A minibinder against a Pedobacter response regulator

The surface that the binder covered on this Pedobacter response regulator comprised one face of a helix, a nearby loop and the start of another helix. It was a nonpolar patch bordered by charged side chains.

Target sequence: MRKVLIIEDDIDILNVMTTILKDSYHVLPISSPRQWKNDVEEFQPDIAIIDVHLGDEDGINICRELKSNSKTSHIKLVVTSALVIQPERLKEYCDAYLEKPFEIDNFTEIIEDVQLK

Starting binder, 66 residues: PNPYATVFETLARSSLKNRPLYIDILRVFVRRHPPEVRQQLLDFLAERNEEAADAVRGVREEVAAE

This is the structural model for those sequences.
């Protein structure tokens, strides 16, 4: 099964995403990005779902770092956000975008589609 | 106002195309709350998503048995 890392500081949303994916993917849910580099290194995800707003950390910066590092640039990135602002800017740093609140079937479709790119 | 806006709206918007998954998500969400508010959460969801009424009834019965 493919591996999915989820970085999301809202525990309720993190639990929902995990519940949706756990039967089809190996999921590592993390609510704090403090050690995200170590989490990525140890888990070796195929897909990362990253919230834009992670308290003190900017989720876009995490995406930028993952794309710029040859060891992690293969990871498919799904960015999540409560606001749809400047989606064209997001294309530079992610492979897919998911607005919150989301429709459950749309979430599963986005994750299935991103792994085919 | 809905104090559970993001998860509640996700459940309220979603079709039950995958009913077992929807029930699992609903169960996880409701159980994060104290027993005294679970009935109210289930009522609010059933009002917003008519397709969910049967799933809500099932989860209501489960949490009542606890």
């Amino acid at each position: 099964m493919r591996k999915v890392l989820i970085i999301e500081d809202d525990i309720d949303i993190l639990n929902v995403m995990t519940t949706i994916l756990k039967d089809s993917y190996h999921v590592l849910p993390i609510s704090s990005p403090r050690q995200w580099k170590n989490d990525v290194e140890e888990f070796q995800p195929d897909i990362a779902i990253i919230d834009v707003h992670l308290g003190d950390e900017d989720g876009i910066n995490i995406c930028r770092e993952l794309k710029s590092n040859s060891k992690t640039s293969h990871i498919k990135l799904v960015v999540t956000s409560a606001l749809v602002i400047q989606p064209e800017r997001l294309k530079e740093y992610c492979d897919a975008y998911l607005e919150k609140p989301f429709e459950i079937d749309n979430f599963t479709e986005i994750i299935e589609d991103v792994q085919l790119k | 106002p809905n104090p559970y806006a993001t998860v509640f709206e996700t459940l309220a918007r979603s079709s039950l195309k995958n009913r077992p998954l929807y029930i699992d998500i609903l169960r996880v969400f409701v159980r994060r709350h104290p027993p005294e508010v679970r009935q109210q959460l289930l009522d609010f969801l059933a009002e917003r998503n008519e397709e969910a009424a049967d799933a809500v009834r099932g989860v209501r019965e489960e949490v009542a048995a606890e």

All structures and effects described here came from computation, not from experiment.

At the start, the binder's first helix and the loop after it lay along target Lys100 to Asp105, with binder Thr10 and Ser14 hydrogen bonding to the target backbone. Its second helix ran along the target stretch from Ile11 to Ile20. Each mutant was made from the template, meaning the best design so far, and compared with it.

The pair p.Leu21Ile and p.Ile25Glu was predicted to weaken binding. On the second helix, Leu21 and Ile25 had both rested against target Thr19 and Ile20, with Ile25 also reaching Val16 and Ile104. The mutant could not be placed reliably, so its contacts were unknown. Burying a carboxylate there was probably costly, although neither change was tested alone.

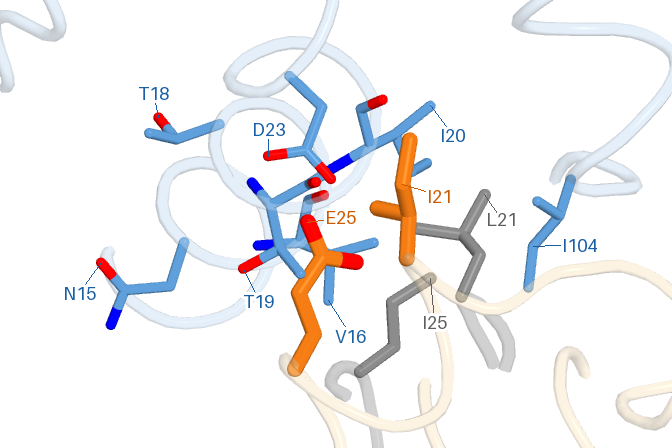
Binder p.Leu21Ile and p.Ile25Glu on the earlier pose near target Val16, Thr19, Ile20 and Ile104, with old side chains gray, new ones orange and target residues blue. These views use one predicted model apiece and draw its polar contacts as dashes; the discussion ignores those that don't recur across predictions.

With p.Asp54Glu in place, the binder appeared to underperform the template in the predictions. Asp54, on the fourth helix, had made no lasting contact with the target, and the longer acid gave no dependable pose. The contacts did not explain the loss.

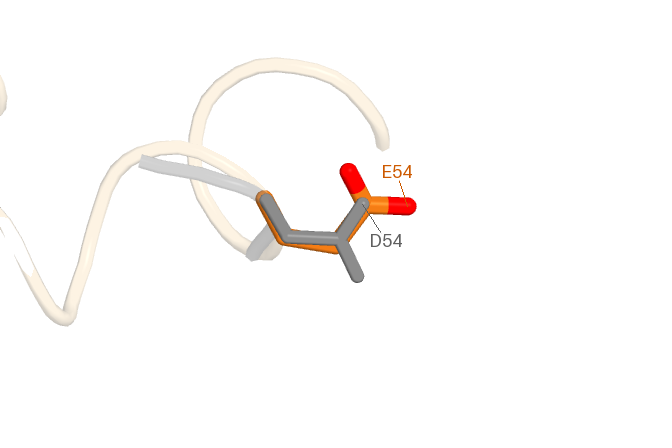
Binder p.Asp54Glu, with no target residue close enough to draw.

After p.Arg13Leu and p.Lys17Asp, predicted binding deteriorated. Arg13, on the first helix, had hydrogen bonded to the backbone of target Pro101, while Lys17 in the following loop had grazed target Asp105. The new arrangement was uncertain, but a leucine side chain cannot donate that bond, and aspartate may have repelled Asp105.

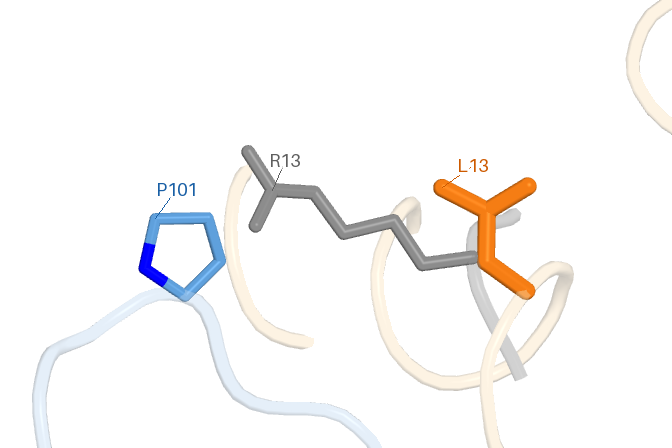
Binder p.Arg13Leu on the earlier pose, beside target Pro101.

When p.Val7Asp and p.Arg32Tyr were introduced, modelled binding was weakened. Val7, on the first helix, had sat against target Asp12, Ile13 and Val16, and Arg32, on the second, had touched target Ile11 and formed a salt bridge with Asp12. No reliable complex emerged. Bringing an acid toward Asp12 while removing its positive partner was a plausible cause.

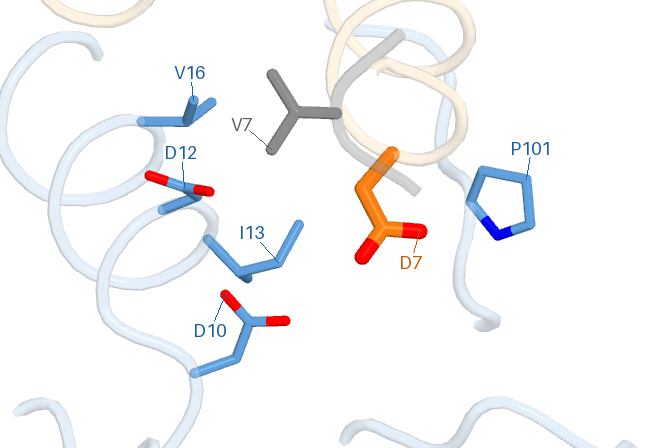
Binder p.Val7Asp on the earlier pose, near target Asp12, Ile13 and Val16.

In simulations of the complex, the mutant with p.Val7Glu and p.Arg32Asn was predicted to bind less favorably than the template. The same contacts were at stake, and the pose was again unresolved. Glutamate may have suited this partly acidic, partly nonpolar site as poorly as aspartate, but its effect could not be separated from that of the accompanying change.

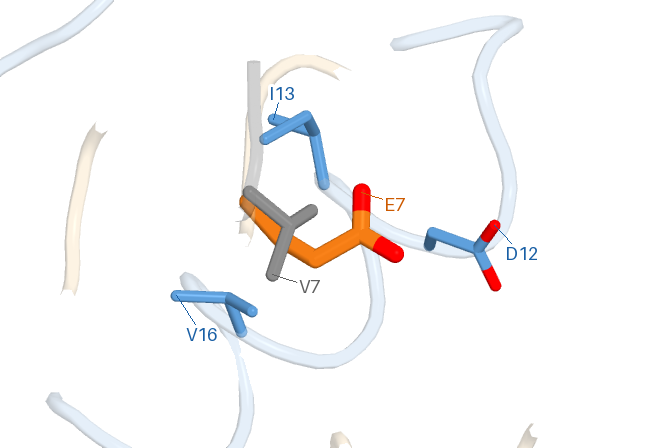
Binder p.Val7Glu near target Asp12, Ile13 and Val16.

The mutant with p.Thr6Glu and p.Ile25Gln was expected to bind more weakly than the template. Thr6, on the first helix, had fitted against target Ile13, Lys100 and Pro101. The new contacts could not be assigned, but either a larger, charged residue there or a polar amide in place of binder Ile25 could have spoiled the packing.

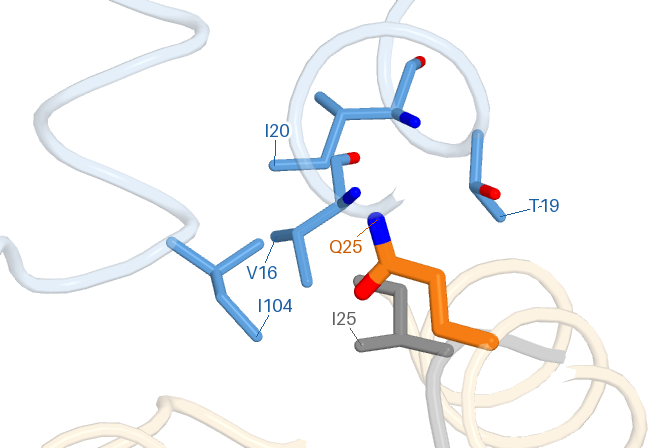
Binder p.Ile25Gln on the earlier pose, facing target Val16, Thr19, Ile20 and Ile104.

Together, p.Glu9Asn and p.Ile25Lys weakened computed binding. Glu9, on the first helix, had leaned on target Pro101, and the mutant found no convincing placement. Asparagine may have been too short to keep that contact, and lysine probably brought a charge into the nonpolar patch.

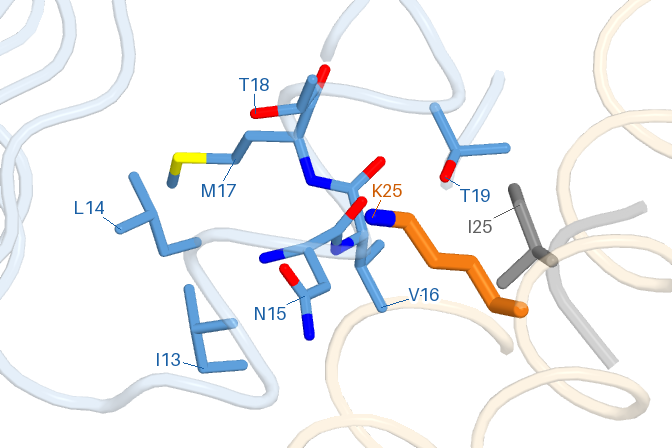
Binder p.Ile25Lys on the earlier pose, beside the target stretch from Ile13 to Thr19.

With p.Ile25Met alone, the modelled binder appeared to fall short of the template. Methionine kept the position nonpolar, yet no trustworthy pose resulted. This suggested that the patch around target Val16 and Ile104 favored the compact, branched shape of isoleucine as well as its hydrophobicity.

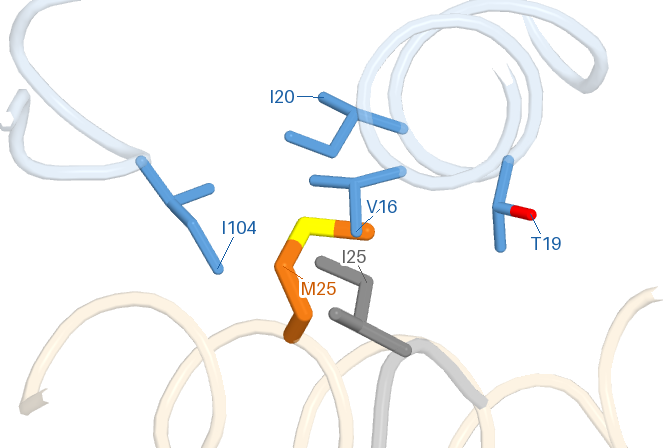
Binder p.Ile25Met near target Val16, Thr19, Ile20 and Ile104.

Predicted binding after p.Asp24Glu improved. Asp24, on the second helix, had only brushed target Thr19, whereas Glu24 settled against it and formed a salt bridge with target Lys22. The reach of one extra methylene apparently outweighed both the nearby negative charge of target Asp23 and the loss of the hydrogen bond from binder Arg13 to target Pro101. This mutant became the template.

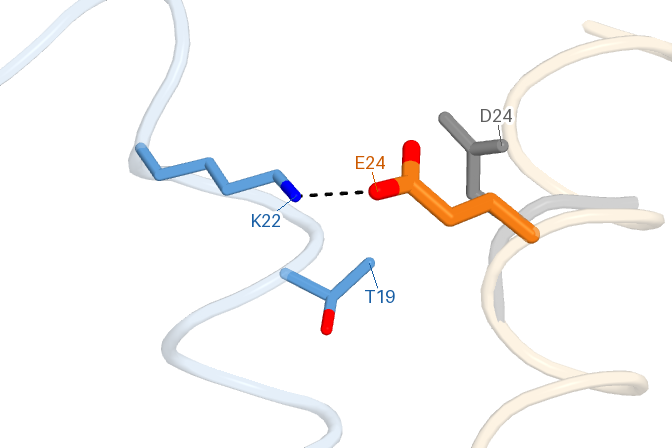
Binder p.Asp24Glu beside target Thr19 and Lys22.

When p.Asn49Ser and p.Val56Ala were introduced into the new template, predicted binding was greatly weakened. Neither Asn49, in a loop, nor Val56, on the fourth helix, had steadily touched the target. The mutant could not be positioned reliably, and the contacts offered no explanation.

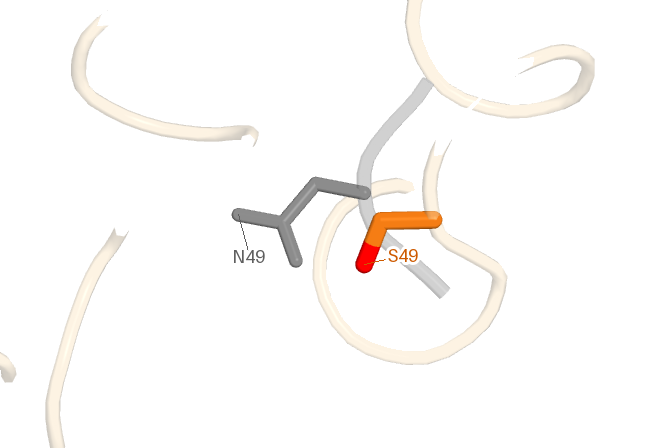
Binder p.Asn49Ser from the double mutant on the earlier pose, with no target residue near enough to draw.

In simulations, the mutant with p.Asn49Ser alone was computed to bind far less favorably than the template. Its pose was also uncertain, and the loop change was evidently sufficient for a large predicted loss. Asparagine often supports tight turns, and an effect on the binder's fold was possible, though unproven.

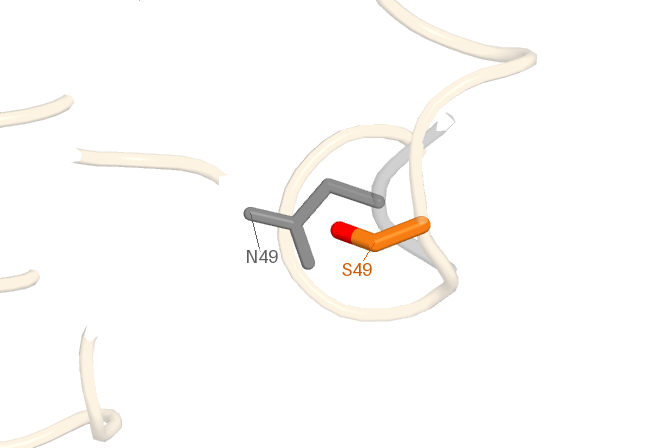
Binder p.Asn49Ser alone on the earlier pose, with no target residue in range.

The mutant with p.Arg32Asn and p.Ala55Val was expected to bind far more tightly than the template. Asn32 gave up the salt bridge to target Asp12 and only skimmed target Asn15, while binder Val7 lost touch with target Val16. In exchange, binder His33 hydrogen bonded to Asp12, binder Val28 met Asn15, and binder Arg13 lay against target Phe102. The smaller residue at position 32 may have let its neighbors settle onto the target. Val55, on the fourth helix, made no steady target contact, like the alanine before it, but could have helped indirectly. Both changes were carried forward.

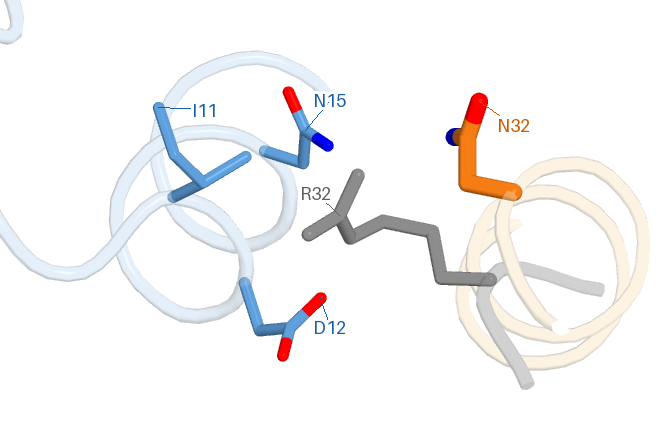
Binder p.Arg32Asn near target Ile11, Asp12 and Asn15.

The reversions p.Glu24Asp and p.Asn32Arg sharply weakened predicted binding. Arg32 recovered its salt bridge with target Asp12, but Asp24 made none with target Lys22. Binder His33 lost its bond to Asp12, and binder Arg13 left target Phe102 and Glu103. Val55 was still present, so it could not sustain the gain by itself.

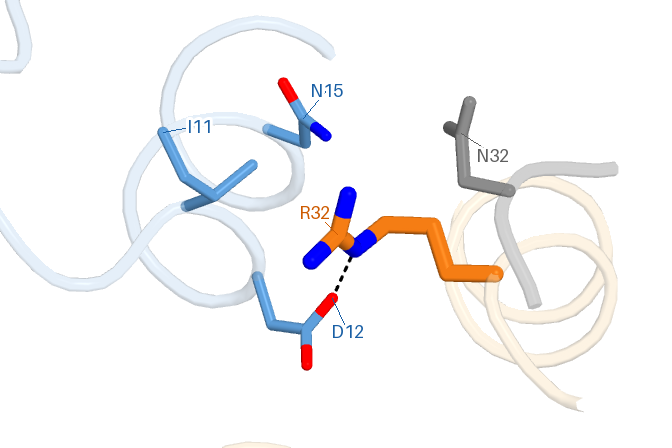
Binder p.Asn32Arg near target Ile11, Asp12 and Asn15.

With p.Val55Ala and p.Val56Ile in place, the binder appeared in the models to trail the template by a wide margin. Neither position had steady target contact before or after, leaving the loss unexplained. Packing within the binder may have mattered, through either change.

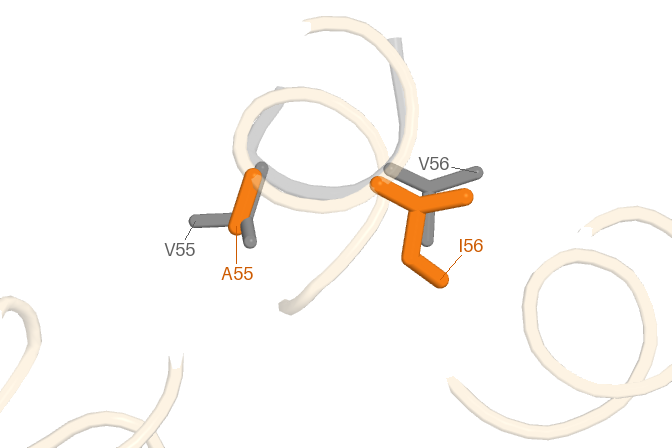
Binder p.Val55Ala and p.Val56Ile, with no target residue close enough to draw.

Computed binding after p.Ser15Ala remained comparable, and the template was kept. Removing the hydroxyl from this loop residue cost a hydrogen bond to target Asp105. Binder Thr6 also lost contact with target Pro101, and target Phe102 lost its hydrogen bond with binder Thr10 and its packing with binder Arg13. The contacts did not reveal why these losses cost so little.

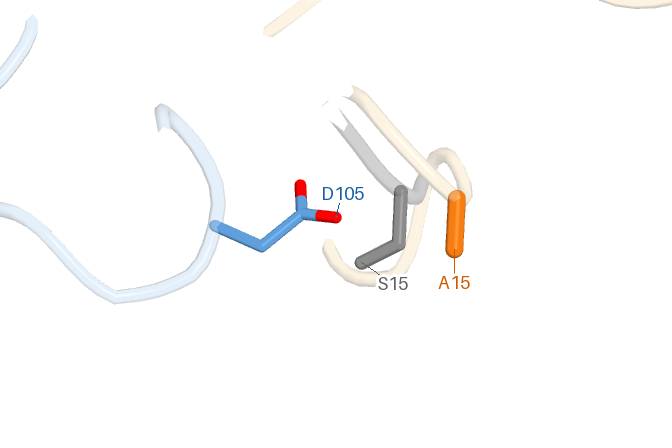
Binder p.Ser15Ala beside target Asp105.

When p.Tyr4Phe and p.Glu24Asn were introduced, modelled binding was much weakened. Tyr4, on the first helix, had lightly touched target Asp12, while Phe4 made no lasting contact. Asn24 lost the salt bridge to target Lys22 and scarcely reached Thr19, and a new contact between binder Thr6 and target Lys100 did not compensate. Lost length and charge at position 24 seemed a likely cause, though the missing tyrosine hydroxyl may have contributed.

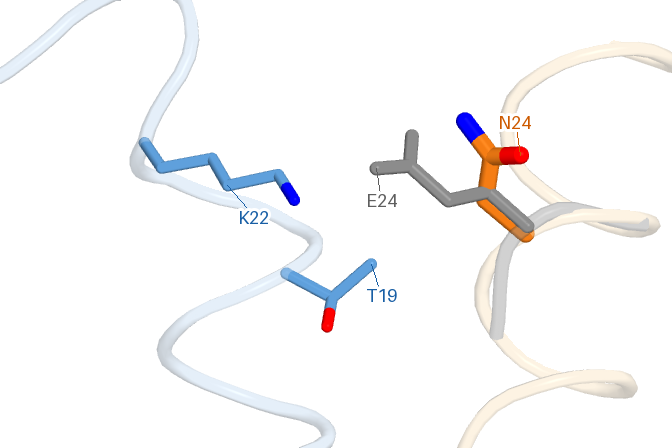
Binder p.Glu24Asn beside target Thr19 and Lys22.

In simulations, the p.His33Tyr mutant was predicted to bind far less favorably than the template. Tyr33, in the loop after the second helix, still hydrogen bonded to target Asp12, and binder Asn32 gained a bond to it too. However, binder Val28 parted from target Asn15, and binder Arg13 from target Phe102. The larger ring may have shifted the binder, costing more in packing than the added bond repaid.

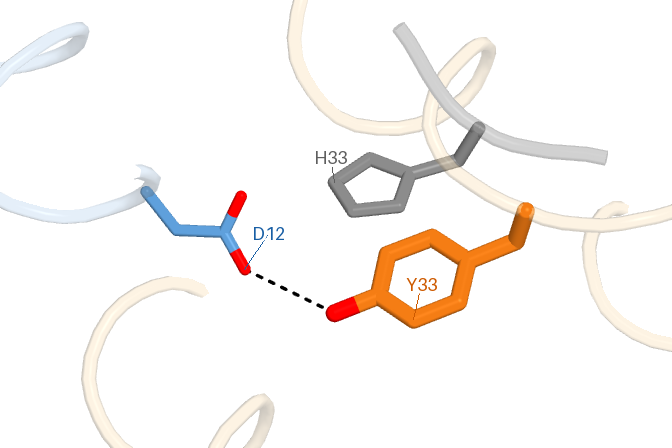
Binder p.His33Tyr beside target Asp12.

The best design overall carried p.Asp24Glu, p.Arg32Asn and p.Ala55Val. It was predicted to bind far better than the start, with a confidently modelled interface.

Final sequence: PNPYATVFETLARSSLKNRPLYIEILRVFVRNHPPEVRQQLLDFLAERNEEAADVVRGVREEVAAE

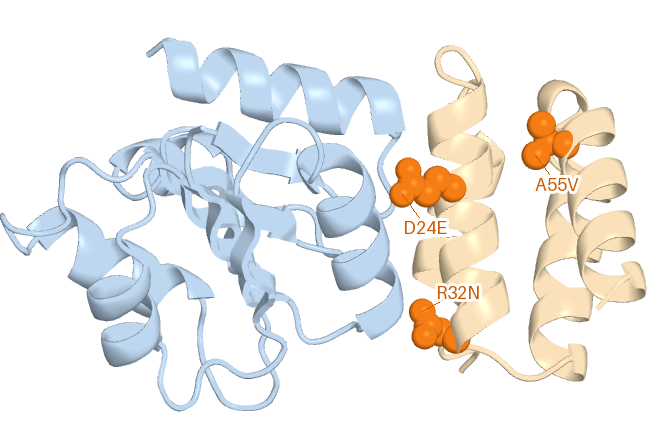
The final complex, with the target pale blue, the binder pale orange and the side chains that differ from the start as orange spheres.

For this target, the predictions favored a nonpolar center, with binder Leu21, Tyr22 and a branched Ile25 covering target Val16, Thr19, Ile20 and Ile104. Alongside it, the small hydroxyl residues Thr10 and Ser14 bonded to the target backbone, and the long Arg13 lay along target Pro101 to Glu103. At the rim, the models preferred an acid at binder position 24 long enough to reach target Lys22, and kept binder Lys17 opposite target Asp105. Near target Asp12, they favored histidine over tyrosine at binder position 33, next to an Asn32 that had arrived together with Val55. They disfavored every replacement tried for binder Ile25, mutants with acids at binder positions 6, 7 or 17, and several seemingly mild changes away from the interface, notably p.Asn49Ser.